# Designing a minibinder against a SocA-like antitoxin

The target is a bacterial antitoxin SocA-like Panacea domain-containing protein.

Target sequence: MTDVGELARYLLFLFKEQMENVAEEEFDVTPMKLQKLLYYCQGYSLALTGRPMFDEEIEAWQYGPVVPSVYREYKKYGGGSIPLRVIGDEHDVDGADASIARLVVREKGCMSGISLAVTTHGEAPWRDAYEGRYSNRVVSHESLKAFFDAELQQTEMCDEDEDALWMSVGEPLSDMDWEELLAKV

Starting binder sequence: SSPDEQVAAILEALRNGELTAEEAQQQVREVYEAAGLEGDQLLFDEAFALDSVRDTARELEREARR

A model of the two together, with the target as the first chain:
């Protein structure tokens, strides 16, 4: 079990590491994007290991899943990039948790916050938990595991498709925009 | 109108060239200030709208360079 604050810092460290190798401005992380990455970490952990990565509950908010304690820590950056200069190189995330976090950043890290929000709106864990603005219903471990088990079965050849998935991730903003999100509320 | 509807109008004005990115961001902040910034969820909604302005502006810049 990993402390969710340490996981958040580790995800940011992984972005810092990737920025040094890719140098893409769109490969940044905002407070909202960080929340989506935490959701994917938990879902993959439940599917791959049978255990949650962290104890904190994920809530279904209008613009996707959120871990409120982590949001409170990072909300000061608003809609802007979290400054990577504040992220140290020492992290207390290892083993399967570290491997899953790296997978999540690799597969989802180039997607925009809007793209991730639209994606999570189409996924059963968020969709089945969401009951309207401010309801704050919990995204259950059972729903996460069921959804991500099915996703992994569809991608059991993922090692051979890993580069292809990375290259196809991140649809243009014009295809997944604000109007599409409003249609789902 | 709701904050969501006001943000949609701001984003459309940005895409139509009626607002700069800086002007759109300021108008988004004004929408949520008028709605009352109470609770983490409203702050999250504002942050998401600001992020959407940023993403839209980046896309418009890429289209202009083509």
């Amino acid at each position: 079990m990993t402390d969710v604050g340490e996981l958040a810092r580790y995800l940011l460290f992984l972005f810092k590491e990737q920025m040094e190798n890719v140098a893409e401005e769109e490969f940044d992380v905002t407070p909202m994007k960080l929340q989506k990455l935490l959701y994917y970490c938990q879902g993959y952990s439940l599917a791959l290991t049978g255990r949650p990565m962290f104890d904190e509950e994920i809530e279904a908010w209008q613009y996707g899943p959120v871990v409120p304690s982590v949001y409170r820590e990072y909300k000061k950056y608003g809609g802007g990039s979290i400054p990577l200069r504040v992220i140290g190189d020492e992290h207390d995330v290892d083993g399967a948790d570290a491997s899953i976090a790296r997978l999540v950043v690799r597969e989802k890290g180039c997607m925009s916050g809007i793209s991730l929000a639209v994606t999570t709106h189409g996924e059963a864990p968020w969709r089945d938990a969401y009951e309207g603005r401010y309801s704050n219903r919990v995204v259950s471990h059972e729903s996460l595991k069921a959804f991500f088990d099915a996703e992994l079965q569809q991608t059991e050849m993922c090692d051979e498709d890993e580069d292809a998935l990375w290259m196809s991730v991140g649809e243009p903003l014009s295809d997944m925009d604000w109007e599409e999100l409003l249609a789902k509320v | 109108s709701s904050p969501d509807e006001q943000v949609a109008a701001i984003l459309e004005a940005l895409r139509n060239g009626e607002l700069t990115a800086e002007e759109a961001q300021q108008q988004v902040r004004e929408v949520y200030e008028a709605a009352g910034l109470e609770g983490d969820q409203l702050l999250f909604d504002e942050a998401f709208a600001l992020d959407s302005v940023r993403d839209t502006a980046r896309e418009l810049e890429r289209e202009a360079r083509r």

Every structure and binding effect described here is computed rather than measured.

1. D40P may make the binder far less potent than the starting design, the prediction suggests. In the binder's third helix, D40 rests against the target's Y71 and R72 and forms salt bridges with R72 and K75. The proline variant has no reliable predicted placement on the target. Proline removes the negative charge and also restricts the backbone, so this variant alone cannot tell us which matters.

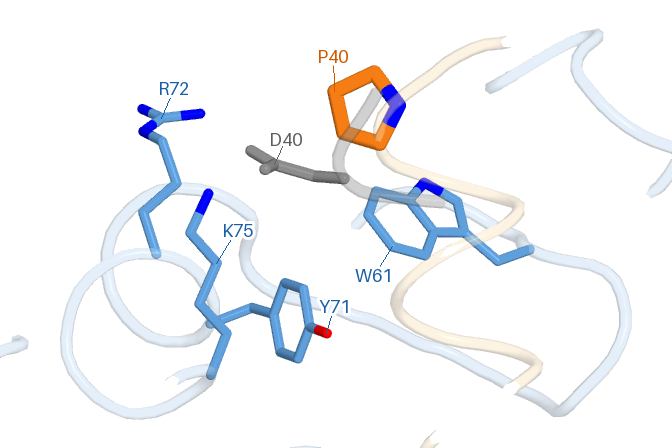
D40P, overlaid on the earlier design's pose, with the old side chain in gray, the new one in orange and target residues W61, Y71, R72 and K75 in blue. In every panel, a dashed line is a polar contact in that particular model; the text goes by what most predictions agree on, which may be fewer bonds.

2. Relative to the working design, still the starting sequence, D4I gives a poorer predicted binder. D4, in the binder's first helix, hydrogen bonds to the target's Q62 and Y63, pairs with R133, and also contacts W178 and L182. With isoleucine, the binding arrangement becomes uncertain. A hydrocarbon side chain can neither accept hydrogen bonds nor balance arginine's charge, which probably explains the loss.

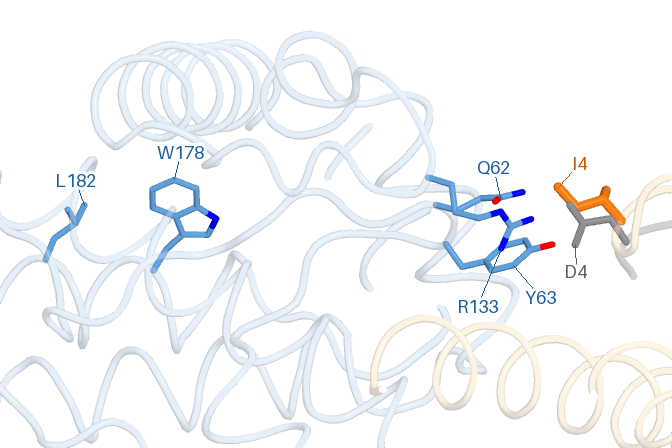
D4I beside target residues Q62, Y63, R133, W178 and L182.

3. Set F48Y against the working design, and the variant is predicted to bind tighter. F48, in the binder's third helix, lies against the target's M32, Y63, I114, A117, W178 and L181. Tyrosine keeps M32, Y63, I114 and A117 but gives up W178 and L181, while binder L42 gains a contact with target Y134. The added hydroxyl has no evident hydrogen bond partner, so the contacts do not fully explain the gain. F48Y joins the working design.

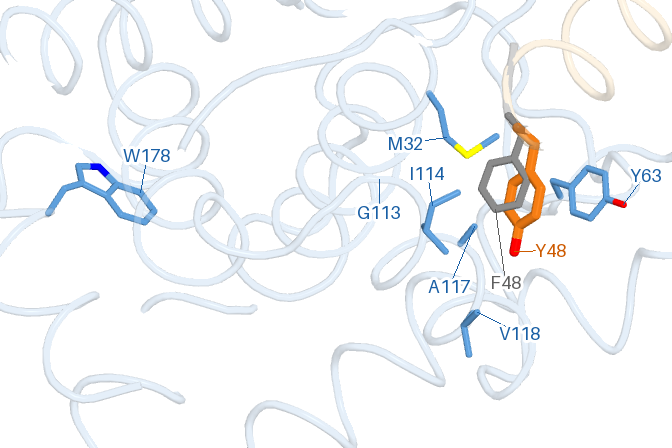
F48Y among target residues M32, Y63, I114, A117 and W178.

4. For D4L with R58D, the predicted binding outlook is strongly negative. In the working design, D4 hydrogen bonds to target Y63 and pairs with R133, while R58, in the third helix, reaches the target's E25 backbone and forms a salt bridge with D28. The variant cannot be placed with confidence. Leucine removes a charge and aspartate would face an acidic patch, so either mutation could be responsible.

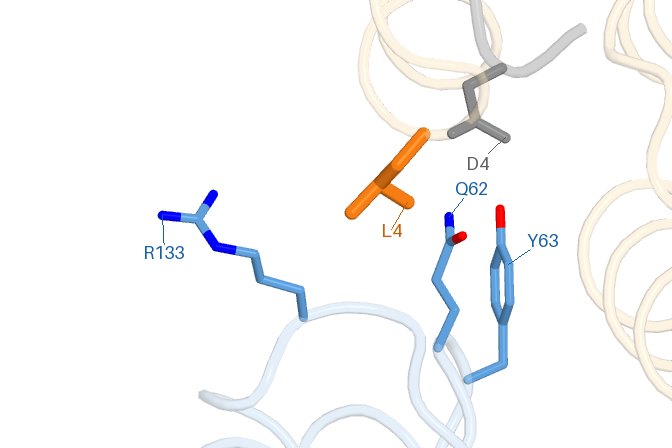
D4L with target residues Q62, Y63 and R133.

5. Y48F with S52A is expected to leave the binder less potent than the working design. The restored phenylalanine still meets the target's M32, Y63 and I114, but loses A117. One helical turn along, binder S52 only grazes target I114, and alanine makes no lasting contact. The result agrees with the earlier preference for tyrosine, although S52A may contribute. The working design keeps Y48 and S52.

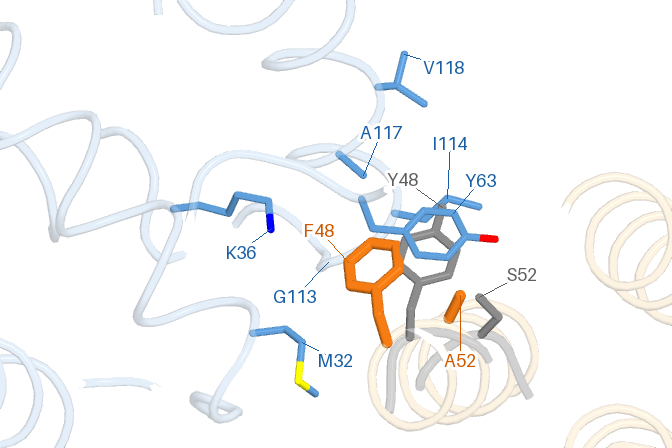
Y48F and S52A near target residues M32, Y63, I114 and A117.

6. Compared with the working design, D51F makes a much poorer binder in the model. D51 sits in the binder's third helix against target I114. A larger hydrophobic group might seem a natural partner for isoleucine, yet no dependable complex emerges. The rigid ring may be too bulky here, or the site may prefer a polar group.

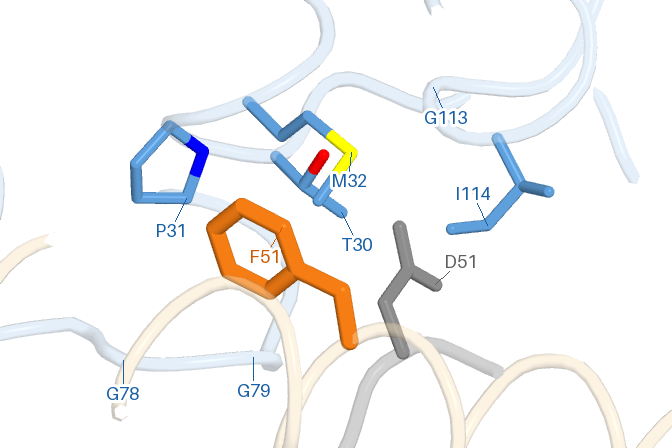
D51F beside target residues T30, M32, G79 and I114.

7. With Q41Y and A47T together, the variant is predicted to bind far more weakly than the working design. Both positions are in the binder's third helix. Q41 lies against the target's W61 and Y134 and hydrogen bonds to the Y134 backbone, while A47 touches target G78. The new contacts are unknown because the variant's placement is uncertain. Both mutations add bulk, making crowding plausible, but their effects cannot be separated.

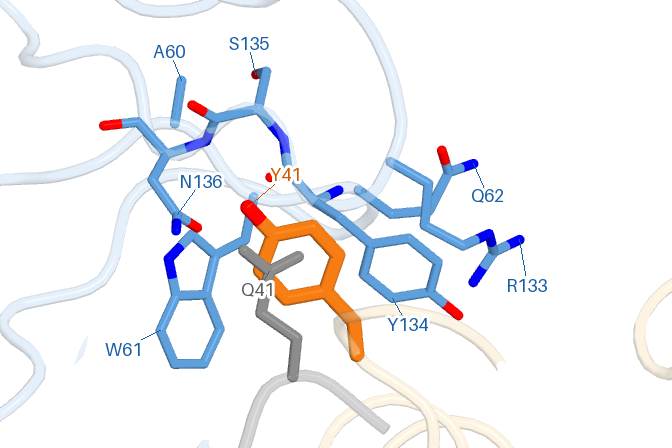
Q41Y, overlaid on the earlier design's pose, with target residues W61, Q62, R133 and Y134.

8. The computed outlook for R54M is sharply negative. R54 extends from the binder's third helix to form a salt bridge with D28 in a target loop. Methionine is also long and flexible, but uncharged, and the model finds no convincing way to dock it. This suggests that arginine's charged tip matters more than its length.

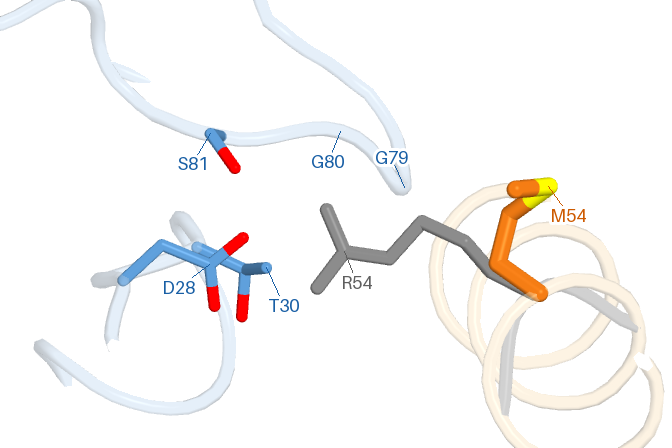
R54M, overlaid on the earlier design's pose, near target residues D28, T30 and S81.

9. D4P may render the binder much less potent than the working design, according to the prediction. Proline cannot reproduce aspartate's hydrogen bond to target Y63 or its salt bridge to R133, and the complex is left poorly defined. Backbone strain is possible, but the earlier isoleucine result suggests that losing the polar interactions is costly in itself.

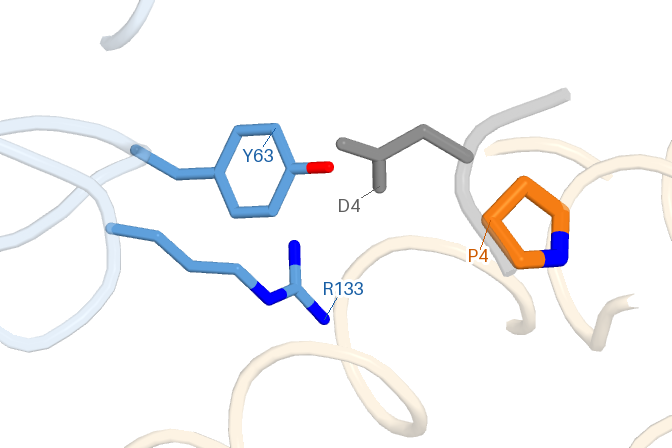
D4P next to target residues Y63 and R133.

10. Relative to the working design, R54Y yields a far poorer predicted binder. Tyrosine can donate a hydrogen bond, but it cannot replace arginine's salt bridge to target D28, and no trustworthy binding arrangement appears. With both a flexible chain and a polar ring faring badly, the missing positive charge is the simplest shared explanation.

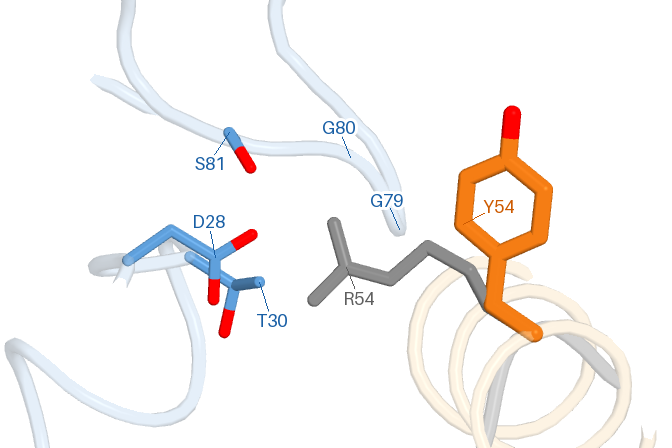
R54Y, overlaid on the earlier design's pose, with target residues D28, G79, G80 and S81.

11. Put D4G and R54G together, and modelled binding is far weaker than for the working design. The binder gives up the side chains that reach target Y63 and R133 on one side and D28 on the other, and its position becomes unclear. Glycine also tends to loosen helices, so lost contacts and a less stable fold could both contribute.

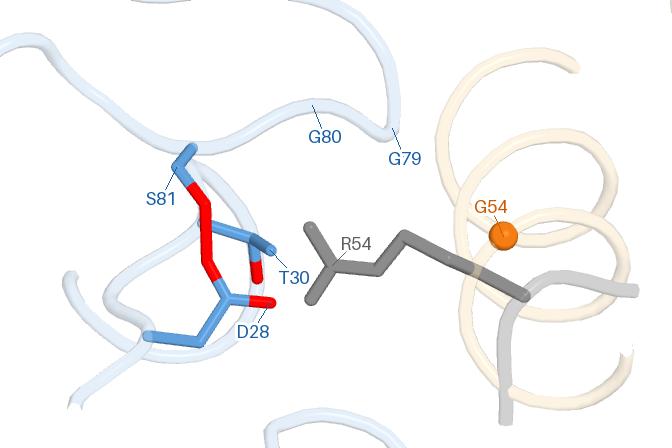
R54G beside target residues D28, T30, G79, G80 and S81.

12. For R58K, the predicted binding outlook is negative. Lysine preserves the salt bridge with target D28, but loses arginine's packing against E25 and its hydrogen bond to that residue's backbone. Charge alone seems insufficient here. Arginine's broad guanidinium group can engage neighboring partners that lysine's compact tip may struggle to span.

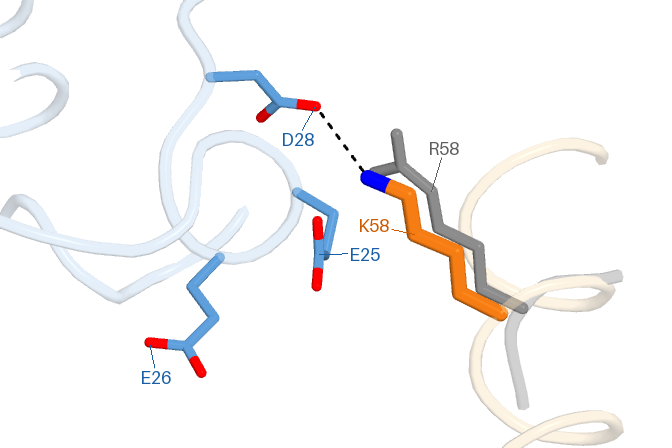
R58K with target residues E25, E26 and D28.

13. D4N is expected to make the binder far less potent than the working design. Asparagine has nearly the shape of aspartate and could in principle still hydrogen bond to target Y63, but it has no charge to pair with R133. Even this small change leaves the model unsure where the binder sits, pointing to the negative charge as the key feature of position 4.

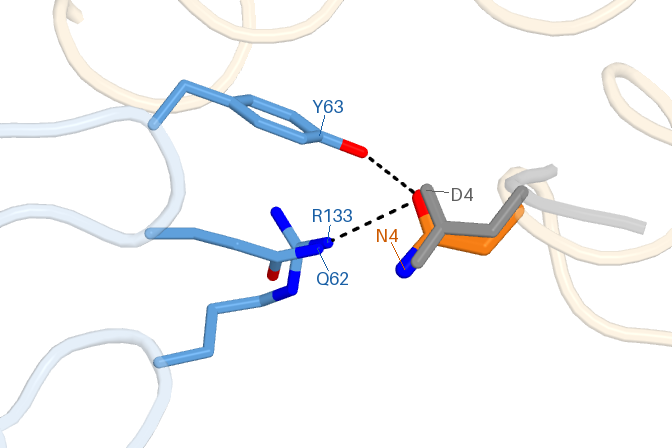
D4N near target residues Q62, Y63 and R133.

14. Relative to the working design, L43E makes a better predicted binder. L43, in the binder's third helix, leans against target K75. Glutamate keeps that contact and adds a salt bridge. Lysine is a hydrocarbon stalk ending in a positive charge, and glutamate probably suits it better because it can engage both parts. L43E is carried forward alongside F48Y.

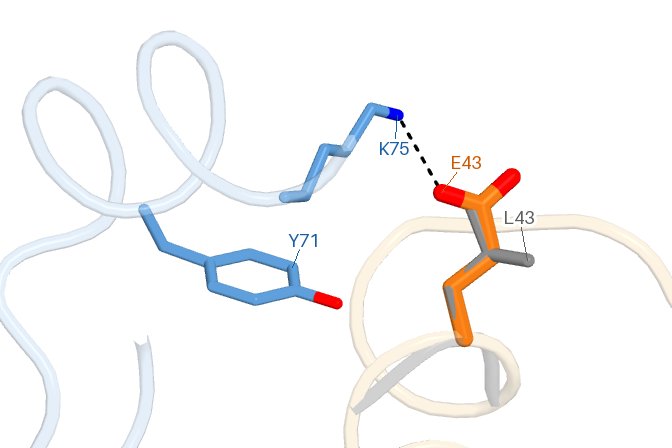
L43E beside target residues Y71 and K75.

15. Set F44Y with D51E against the working design, and the variant binds tighter in the prediction. In the binder's third helix, Y44 keeps phenylalanine's contacts with the target's M32, W61, Y63, V66 and Y71, and adds hydrogen bonds to K36 and the Y63 backbone. Binder D51 touches target G79 and I114 but lies near the similarly charged D28. The longer E51 keeps that packing, hydrogen bonds to target T30 and appears to ease the repulsion. Binder R54 meanwhile loses contacts with target G79 and G80. Either mutation could drive the gain, and both enter the working design.

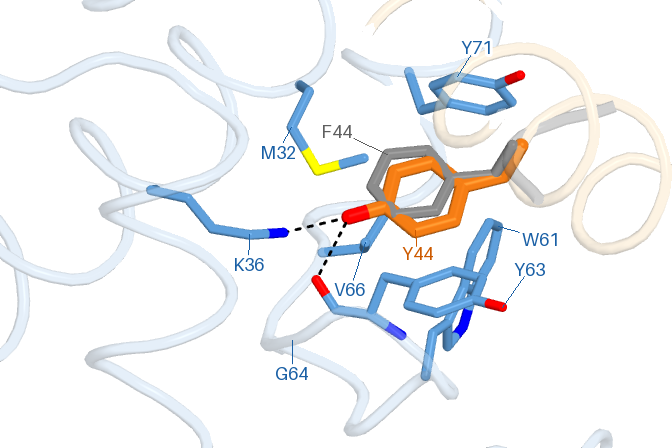
F44Y among target residues M32, K36, W61, Y63, V66 and Y71.

16. The computed outlook for D40L is roughly neutral. Leucine gives up aspartate's salt bridges to the target's R72 and K75, but nestles against W61, P68, Y71, R72 and K75. Broader packing seems to compensate for the charge. This also suggests that the damage from D40P reflects proline's backbone constraints or limited packing, beyond any loss of charge. The working design retains D40.

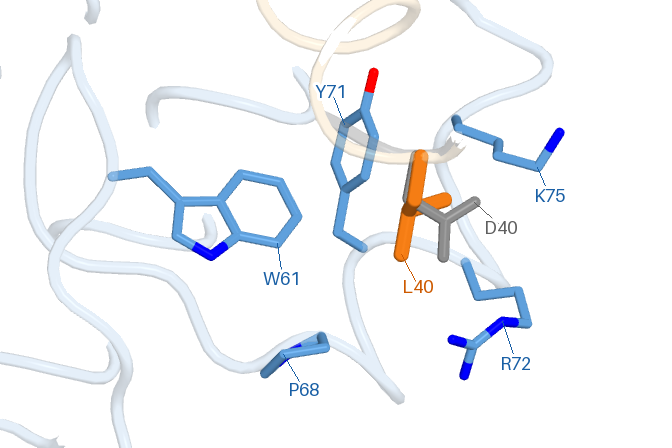
D40L with target residues W61, P68, Y71, R72 and K75.

17. L42Y with L50F is predicted to leave the binder about as potent as the working design. These third-helix leucines only brush the target, L42 at Y134 and L50 at G79. The aromatic replacements make fuller contact with the same residues, perhaps too peripherally to matter. Neither mutation is kept.

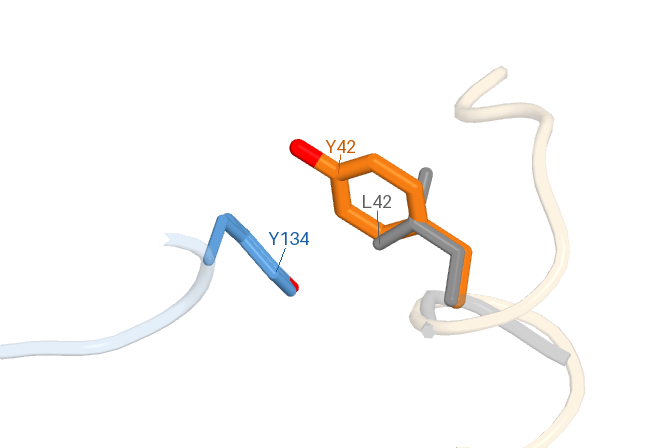
L42Y next to target residue Y134.

18. Relative to the working design, Y44F gives an essentially equivalent binder in the model. Removing the hydroxyl costs the hydrogen bonds to target K36 and the Y63 backbone, while the ring's packing and the binder's backbone hydrogen bond to target Y71 remain. The ring therefore seems to do most of the work, making D51E the likelier source of the gain in variant 15. Y44 stays.

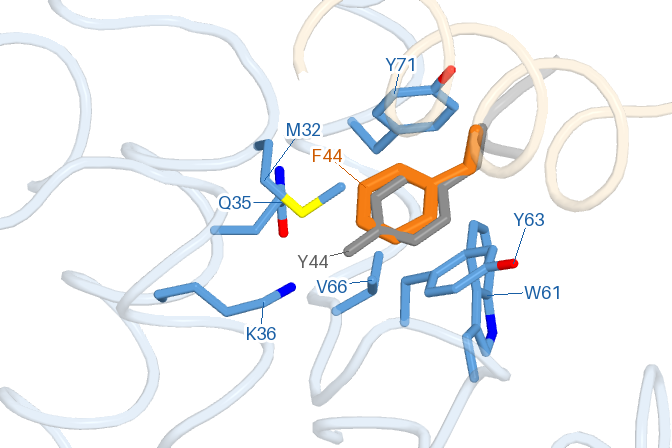
Y44F among target residues M32, K36, W61, Y63, V66 and Y71.

The best design overall is variant 15, which carries L43E, F44Y, F48Y and D51E. Its predicted binding is far better than that of the starting design, and its interface is modelled with confidence.

Final binder sequence: SSPDEQVAAILEALRNGELTAEEAQQQVREVYEAAGLEGDQLEYDEAYALESVRDTARELEREARR

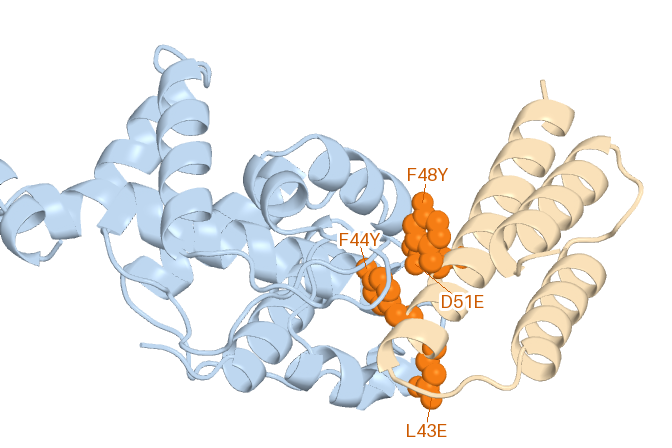
The whole final complex, with the target in pale blue, the binder in pale orange and the side chains changed by L43E, F44Y, F48Y and D51E as orange spheres.

So what does this target want? The predictions favor a binder helix with an aromatic center and charged flanks. At binder position 44, either phenylalanine or tyrosine suits the pocket formed by the target's M32, W61, Y63, V66 and Y71. At position 48, tyrosine is preferred against the target's M32, Y63, I114 and A117. Nearby, glutamate appears the best of the residues tried at position 51, where it reaches target T30.

Around that center, the predictions reward complementary charges. Binder position 4 needs its aspartate facing target R133, which also pairs with the binder's untested D45. Glutamate at 43 suits target K75, and arginines at 54 and 58 suit target D28. Position 40 is more forgiving, accepting either aspartate's salt bridges or leucine's packing.

The predictions argue against neutral replacements at binder positions 4 and 54, lysine at 58, proline at 40 and phenylalanine at 51. They also disfavor enlarging Q41 and A47 together, and show no benefit from adding aromatic rings at 42 and 50 as a pair. What they favor is keeping the aromatic center intact and matching each surrounding side chain to the charge and reach of its partner.